User: The target is the regulatory protein AtoC from Betaproteobacteria.

Target sequence: MEIPPLRERLGDSVLLGQAFAQRFSKEHGRSALSLSEDARAAIEAHSWPGNVRELENCLKRAVIMADGNRITAEDLGLSAVEEDVEHLNLRHVRDEAERRAVVRVLARTGGNIAKAADILGVSRPSLYDLMSRFGLKKEL

Starting minibinder: QLSPEFLEFLEEYYLRARNGLFTREDFENARDALEDVRKAGQPFSPYMQRVIDFLRRFVPEWERRHQ

Structure prediction before any mutation:
């Protein structure tokens, strides 16, 4: 049976996040980065619609971007608090439309990145960036 | 320059290759991604260099085996 959504296992998300931070730190030749208190709070608060894969992507990116010995909520790109009106702002609306377009095109091309990038009018590296941002990765 | 996000997908191709999960779709995409790596010409971490080196050997060999 499939693993339940991460939001249903709140304690697991922070533990998994710390494990990812340590693994990716080692993989990138850095000392083991820790999660700051605001990063832990943000991980607990986030719904994780992409489940464990989204969490992994966030931590991998944060380890690459972090400037000190710790990962902040800002490094994760997570907002701990957003007003209700944030769902209506143009950036959020555009992100949702972008995500749907990427999903639709990848389905149409059968996961062929070159064809999908051509249809979307972006470079292959840019499409990979979009896929990572939206948590659109295959299972290992 | 190739982003960390792009490098994450290279690692995924590598992991699928090592776990026997590499498909025709993976082959076509990884072949193109390796061309993007060649064009970028940027330095990589020791780990990412091992990932890239593995894929450079694996991808052509996979193609020969699936003729």
């Amino acid at each position: 049976m499939e693993i339940p959504p991460l939001r249903e296992r709140l304690g697991d998300s922070v533990l998994l996040g710390q494990a990812f931070a340590q693994r990716f730190s080692k993989e990138h030749g850095r000392s083991a980065l820790s999660l700051s208190e605001d990063a832990r709070a943000a991980i607990e608060a986030h719904s994780w619609p992409g489940n464990v894969r989204e969490l992994e992507n966030c931590l991998k990116r944060a380890v690459i971007m972090a400037d000190g010995n710790r990962i902040t909520a800002e490094d994760l790109g997570l907002s701990a608090v957003e007003e209700d009106v944030e769902h209506l702002n143009l950036r959020h609306v555009r992100d949702e439309a972008e995500r749907r377009a990427v999903v639709r095109v990848l389905a149409r091309t059968g996961g062929n990145i070159a064809k999908a990038a051509d249809i979307l009018g972006v470079s292959r590296p840019s499409l990979y960036d979009l896929m990572s941002r939206f948590g659109l990765k295959k299972e290992l | 320059q190739l982003s960390p996000e792009f490098l994450e997908f290279l690692e995924e191709y590598y992991l699928r290759a090592r776990n026997g999960l590499f498909t025709r779709e993976d082959f076509e995409n990884a072949r193109d991604a390796l061309e993007d790596v060649r064009k970028a010409g940027q330095p990589f971490s020791p780990y990412m260099q091992r990932v890239i080196d593995f894929l450079r050997r694996f991808v052509p060999e996979w193609e020969r085996r699936h003729q």

All structures and outcomes here are computed, with no experiment behind them.

Would swapping the starting design for its N29M variant improve predicted binding?

Model: No, it is a predicted setback. Binder position 29 lies in helix 2, but neither version has a reliable pose on the target, so contacts cannot explain the drop. The starting design stays as the baseline.

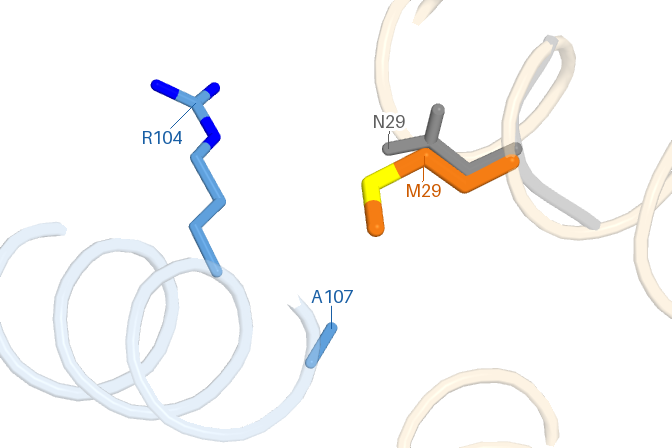
N29M near target R104 and A107, with the old binder laid onto the new pose, the old side chain gray, the new one orange and target residues blue. Dashes in these pictures mark polar contacts in a single prediction; the discussion ignores those that don't recur across predictions.

User: Is it true that N29Y would leave binding unaffected?

Model: No, binding is predicted to drop. With an aromatic ring replacing the small amide, the binder still has no dependable placement, so the cause is unclear. The baseline keeps N29.

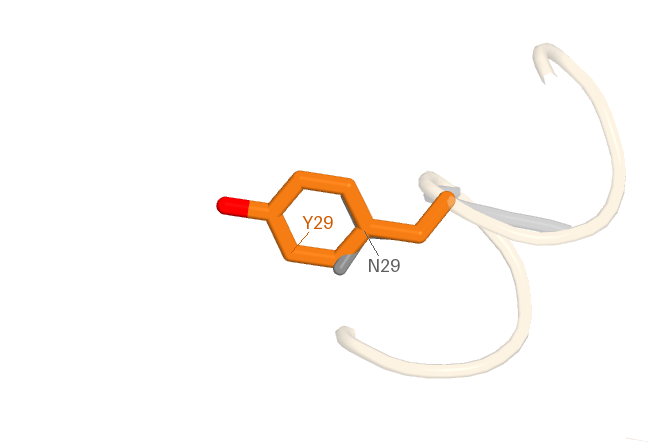
N29Y, with the old binder laid onto the new pose and no target residue close enough to draw.

User: Consider E8Q. Does it raise, lower or preserve binding?

Model: It lowers predicted binding. The edit removes a negative charge from binder helix 1, but without a trustworthy pose before or after, no particular contact can be blamed. E8 stays.

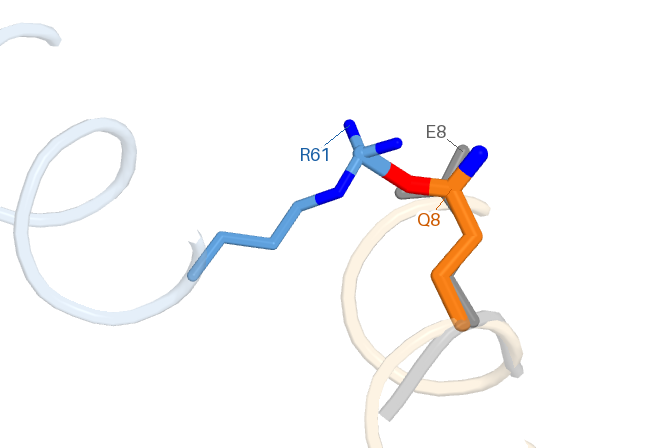
E8Q near target R61, with the old binder laid onto the new pose.

User: Determine whether E25L retains, exceeds or falls short of the baseline's binding.

Model: It far exceeds it in the prediction. With E25 in helix 2 the binder has no settled pose, whereas L25 rests against target loop residues G111 and N112. Glycine leaves its backbone exposed, and leucine can probably cover that surface without the cost of burying a charge. The E25L variant becomes the baseline.

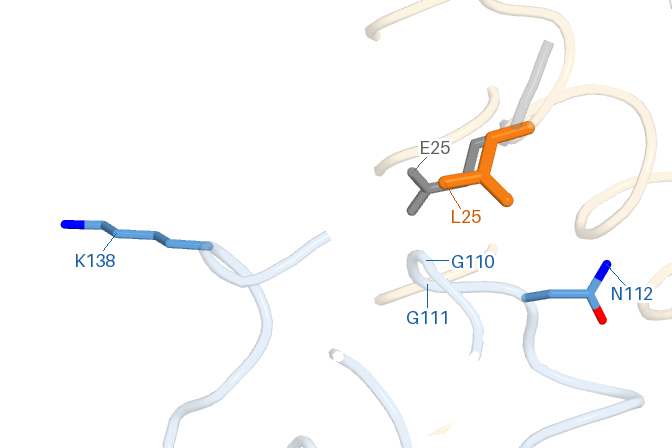
E25L beside target G110, G111, N112 and K138.

User: Could E12F cost the binder some of its grip?

Model: No, the modelled grip tightens. In binder helix 1, E12 lies against target K137 and forms a salt bridge with it. F12 gives up the bridge, keeps the contact and also reaches target L140. A ring spanning the lysine's hydrocarbon stem and the leucine may be worth more than the charge pair, though the pose also shifts, so the gain may not be purely local. E12F joins E25L in the baseline.

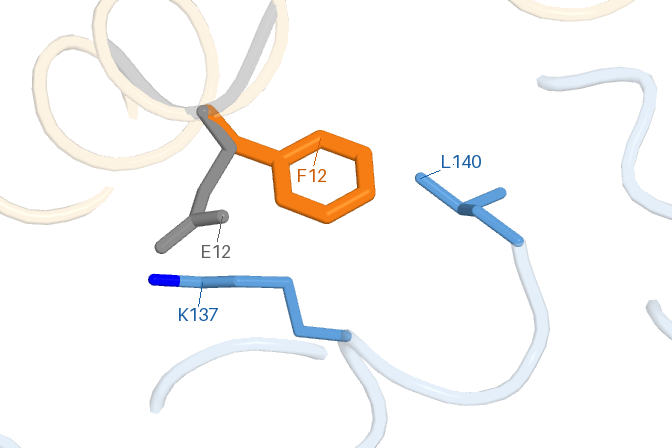
E12F beside target K137 and L140, with the old binder laid onto the new pose.

User: Would trading the baseline for the P4E variant give a better binder?

Model: No, it is predicted to be a lateral change. Position 4 is near the start of binder helix 1, and neither proline nor glutamate makes lasting contact with the target, which probably explains the tolerance. The edit is not carried forward.

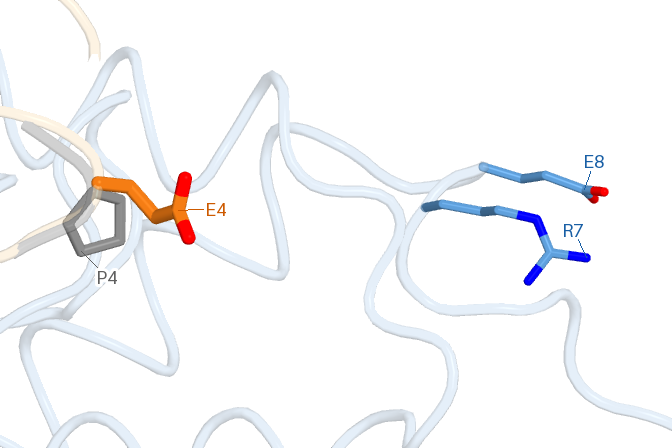
P4E with the target's R7 and E8.

User: Is it true that Y13V would make no difference to binding?

Model: No, predicted binding drops sharply. Y13, in binder helix 1, hydrogen bonds to target Y128 and nestles against both Y128 and L140. With valine, the binder loses its defined pose. The short, branched side chain has no hydroxyl and presumably cannot span those two residues. Y13 stays.

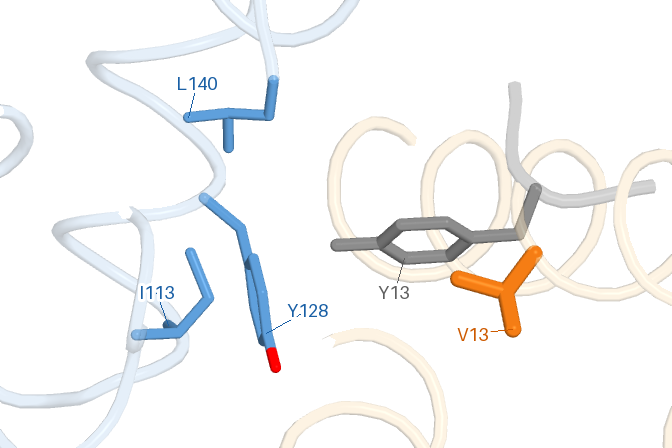
Y13V among target I113, Y128 and L140.

User: Consider E8K for this round. Does it raise, lower or preserve binding?

Model: It roughly preserves computed binding. In this baseline, binder E8 hydrogen bonds to target S132 and lies along K137, forming a salt bridge. K8 only grazes those two residues. Since even reversing the charge changes so little, these polar contacts seem to add little net benefit, perhaps because water competes for them. The baseline is unchanged.

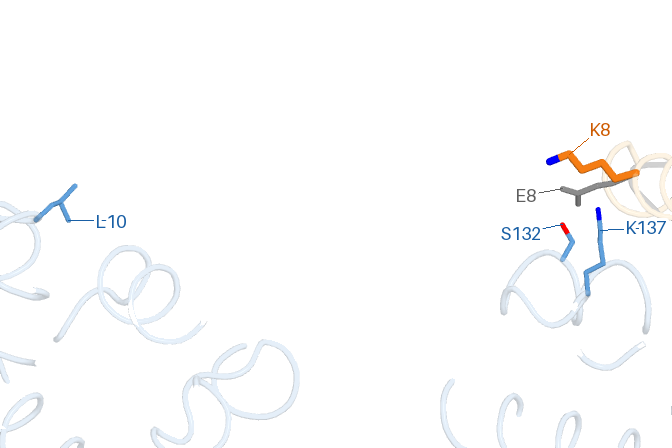
Binder edit E8K with target L10, S132 and K137.

User: Does the F9H variant retain, exceed or fall short of the baseline's binding?

Model: It is predicted to fall far short. From binder helix 1, F9 fits against target Y128, M131, S132, K137 and L140, while the histidine variant has no reliable pose. Much of that patch is nonpolar, so a smaller, more polar ring likely fills it less well and costs more to take out of water. F9 is kept.

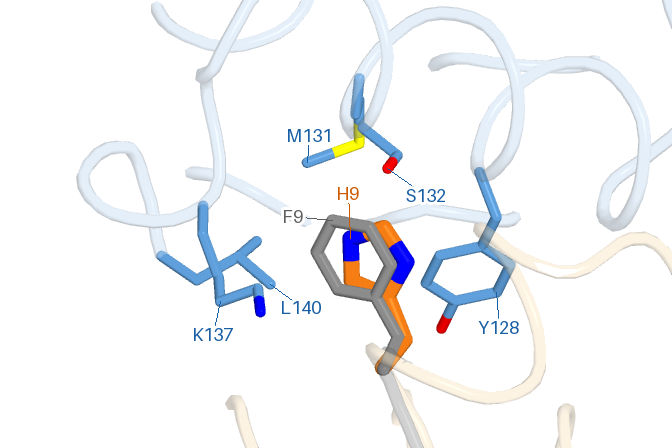
F9H laid onto the earlier design's pose, among target Y128, M131, S132, K137 and L140.

User: Could F12I loosen the binder's grip on the target?

Model: Yes, the predicted grip loosens greatly. F12 covers target K137 and L140, but with isoleucine the binder can no longer be placed with confidence. Even glutamate supports a pose here, so hydrophobicity alone is not the explanation. Isoleucine branches close to the backbone and may fit badly where both glutamate and phenylalanine can extend toward K137. The baseline keeps F12.

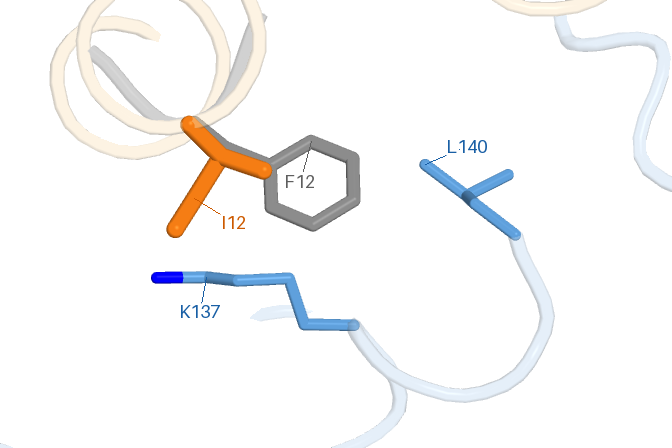
F12I laid onto the earlier design's pose, beside target K137 and L140.

User: Would replacing the baseline with the Y13Q variant be an improvement?

Model: No, it is a large setback in predicted binding. Tyrosine's contacts with target Y128 and L140 give way to an uncertain pose. Glutamine can form hydrogen bonds and valine is nonpolar, yet neither substitutes, which suggests that the broad aromatic ring matters. Neither edit isolates the role of the hydroxyl. Y13 remains.

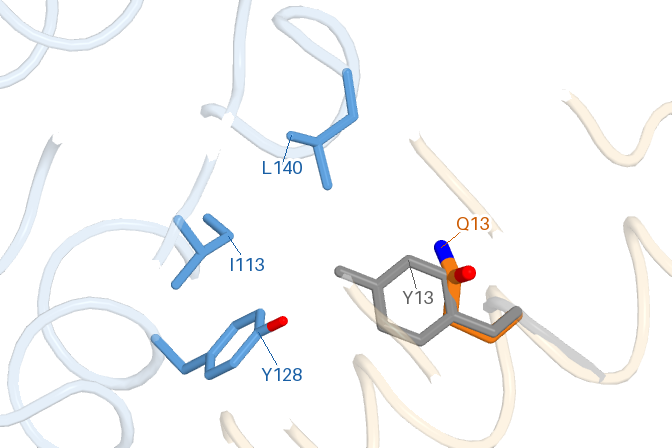
Y13Q laid onto the earlier design's pose, among target I113, Y128 and L140.

User: Is it true that L2V would leave binding as it is?

Model: Yes, modelled binding is essentially unaffected. L2, in the loop at the binder's N-terminus, leans on target P125, while the shorter valine has no consistent partner. That contact therefore looks dispensable. With nothing gained, the baseline keeps L2.

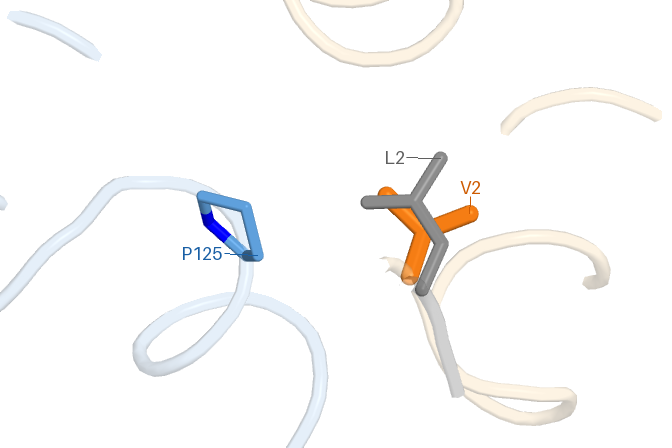
L2V beside target P125.

User: Consider F9P. Is binding raised, lowered or preserved?

Model: It is greatly lowered in the prediction. The ring that meets the target patch around Y128 and M131 is gone, and no dependable pose remains. Proline also lacks the backbone NH needed for helical hydrogen bonding, so it may distort helix 1 as well as leave the patch uncovered. The edit is set aside.

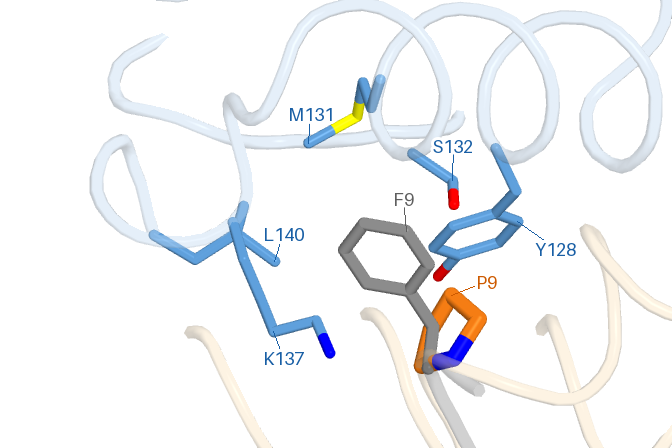
F9P laid onto the earlier design's pose, with target Y128, M131, S132, K137 and L140.

User: Determine whether F9V retains, exceeds or falls short of the baseline's binding.

Model: Its computed binding falls far short. Phenylalanine's broad contact with the target is again replaced by an unsettled pose, although valine is nonpolar. Together with the histidine and proline rounds, this suggests that binder position 9 needs bulk and hydrophobicity at once. F9 stays.

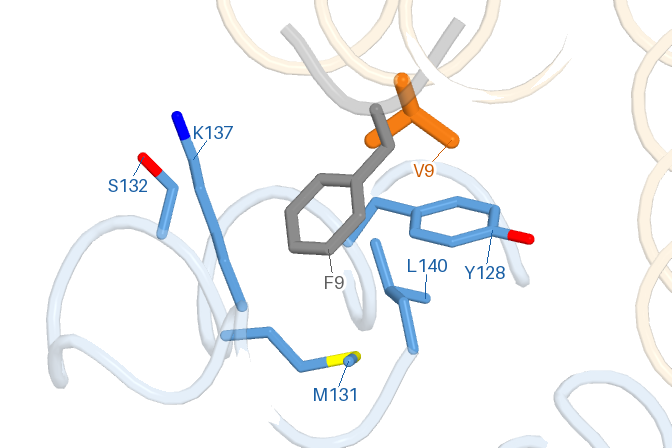
F9V among target Y128, M131, S132, K137 and L140.

User: Could N29W cost the binder some of its hold?

Model: Yes, the hold is expected to weaken severely. In this baseline, binder N29 hydrogen bonds to the backbone of target G111 and I113 and sits against I113. The tryptophan variant has no convincing pose, probably because its bulky ring cannot reproduce the small amide's close fit to the backbone. That is consistent with the losses from methionine and tyrosine, although those rounds offer no reliable contacts. N29 is kept.

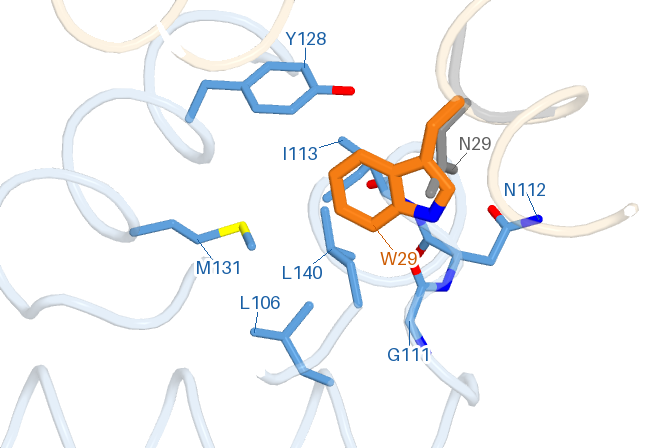
N29W laid onto the earlier design's pose, with target residues including G111, N112, I113 and Y128.

User: Would swapping the baseline for the E5G variant improve binding?

Model: Yes, it is a predicted improvement. E5, in binder helix 1, presses against target D129 and S132, putting its negative charge close to that of D129. G5 only brushes target Y128, D129 and S132. Relief of that repulsion plausibly outweighs the lost contact and glycine's low helix propensity, though reduced crowding could also contribute. E5G enters the baseline.

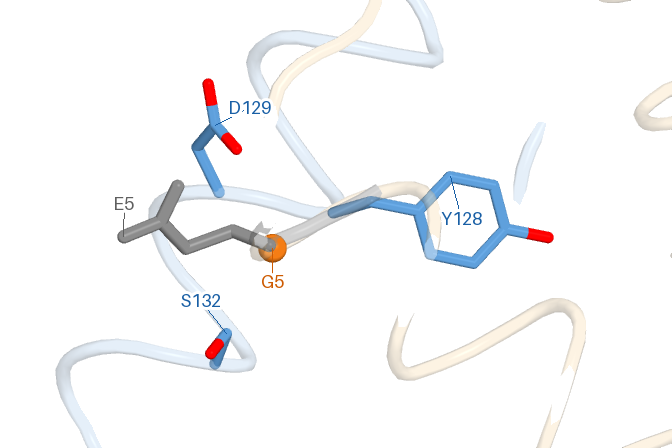
E5G near target Y128, D129 and S132, with the old binder laid onto the new pose.

User: Which design ranks best overall?

Model: The one combining E5G, E12F and E25L. It has a confidently modelled interface and is predicted to bind far better than the start.

Its sequence: QLSPGFLEFLEFYYLRARNGLFTRLDFENARDALEDVRKAGQPFSPYMQRVIDFLRRFVPEWERRHQ

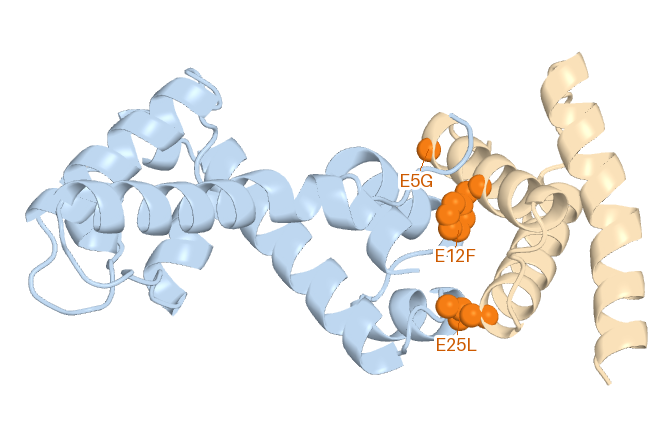
The whole final complex, with the target pale blue, the binder pale orange and the side chains that differ from the start as orange spheres.

User: What does this target want from a binder?

Model: The predictions favor three aromatic residues on binder helix 1: F9 against the target patch around Y128 and M131, F12 over K137 and L140, and Y13 against Y128 and L140, with a hydrogen bond to Y128. On binder helix 2, they favor nonpolar L25 over target G111 and N112, and the compact amide of N29 bonding to the backbone of G111 and I113.

Other contacts surround this core in the final model. Binder S3 and E28 hydrogen bond to target D129 and N112 respectively, binder F6 rests on target P125 and Y128, and binder D32 and D36 meet target R124, the latter through a salt bridge. No edit tests their worth. Binder positions 2, 4 and 8 each tolerate the edit tried once the binder has a defined pose, although E8Q is a setback in the starting design.

The predictions argue against a negative charge at binder position 5, next to target D129, and against glutamate at 25. They also disfavor smaller side chains in place of the aromatics at 9, 12 and 13, even nonpolar ones, and bulkier ones in place of the asparagine at 29.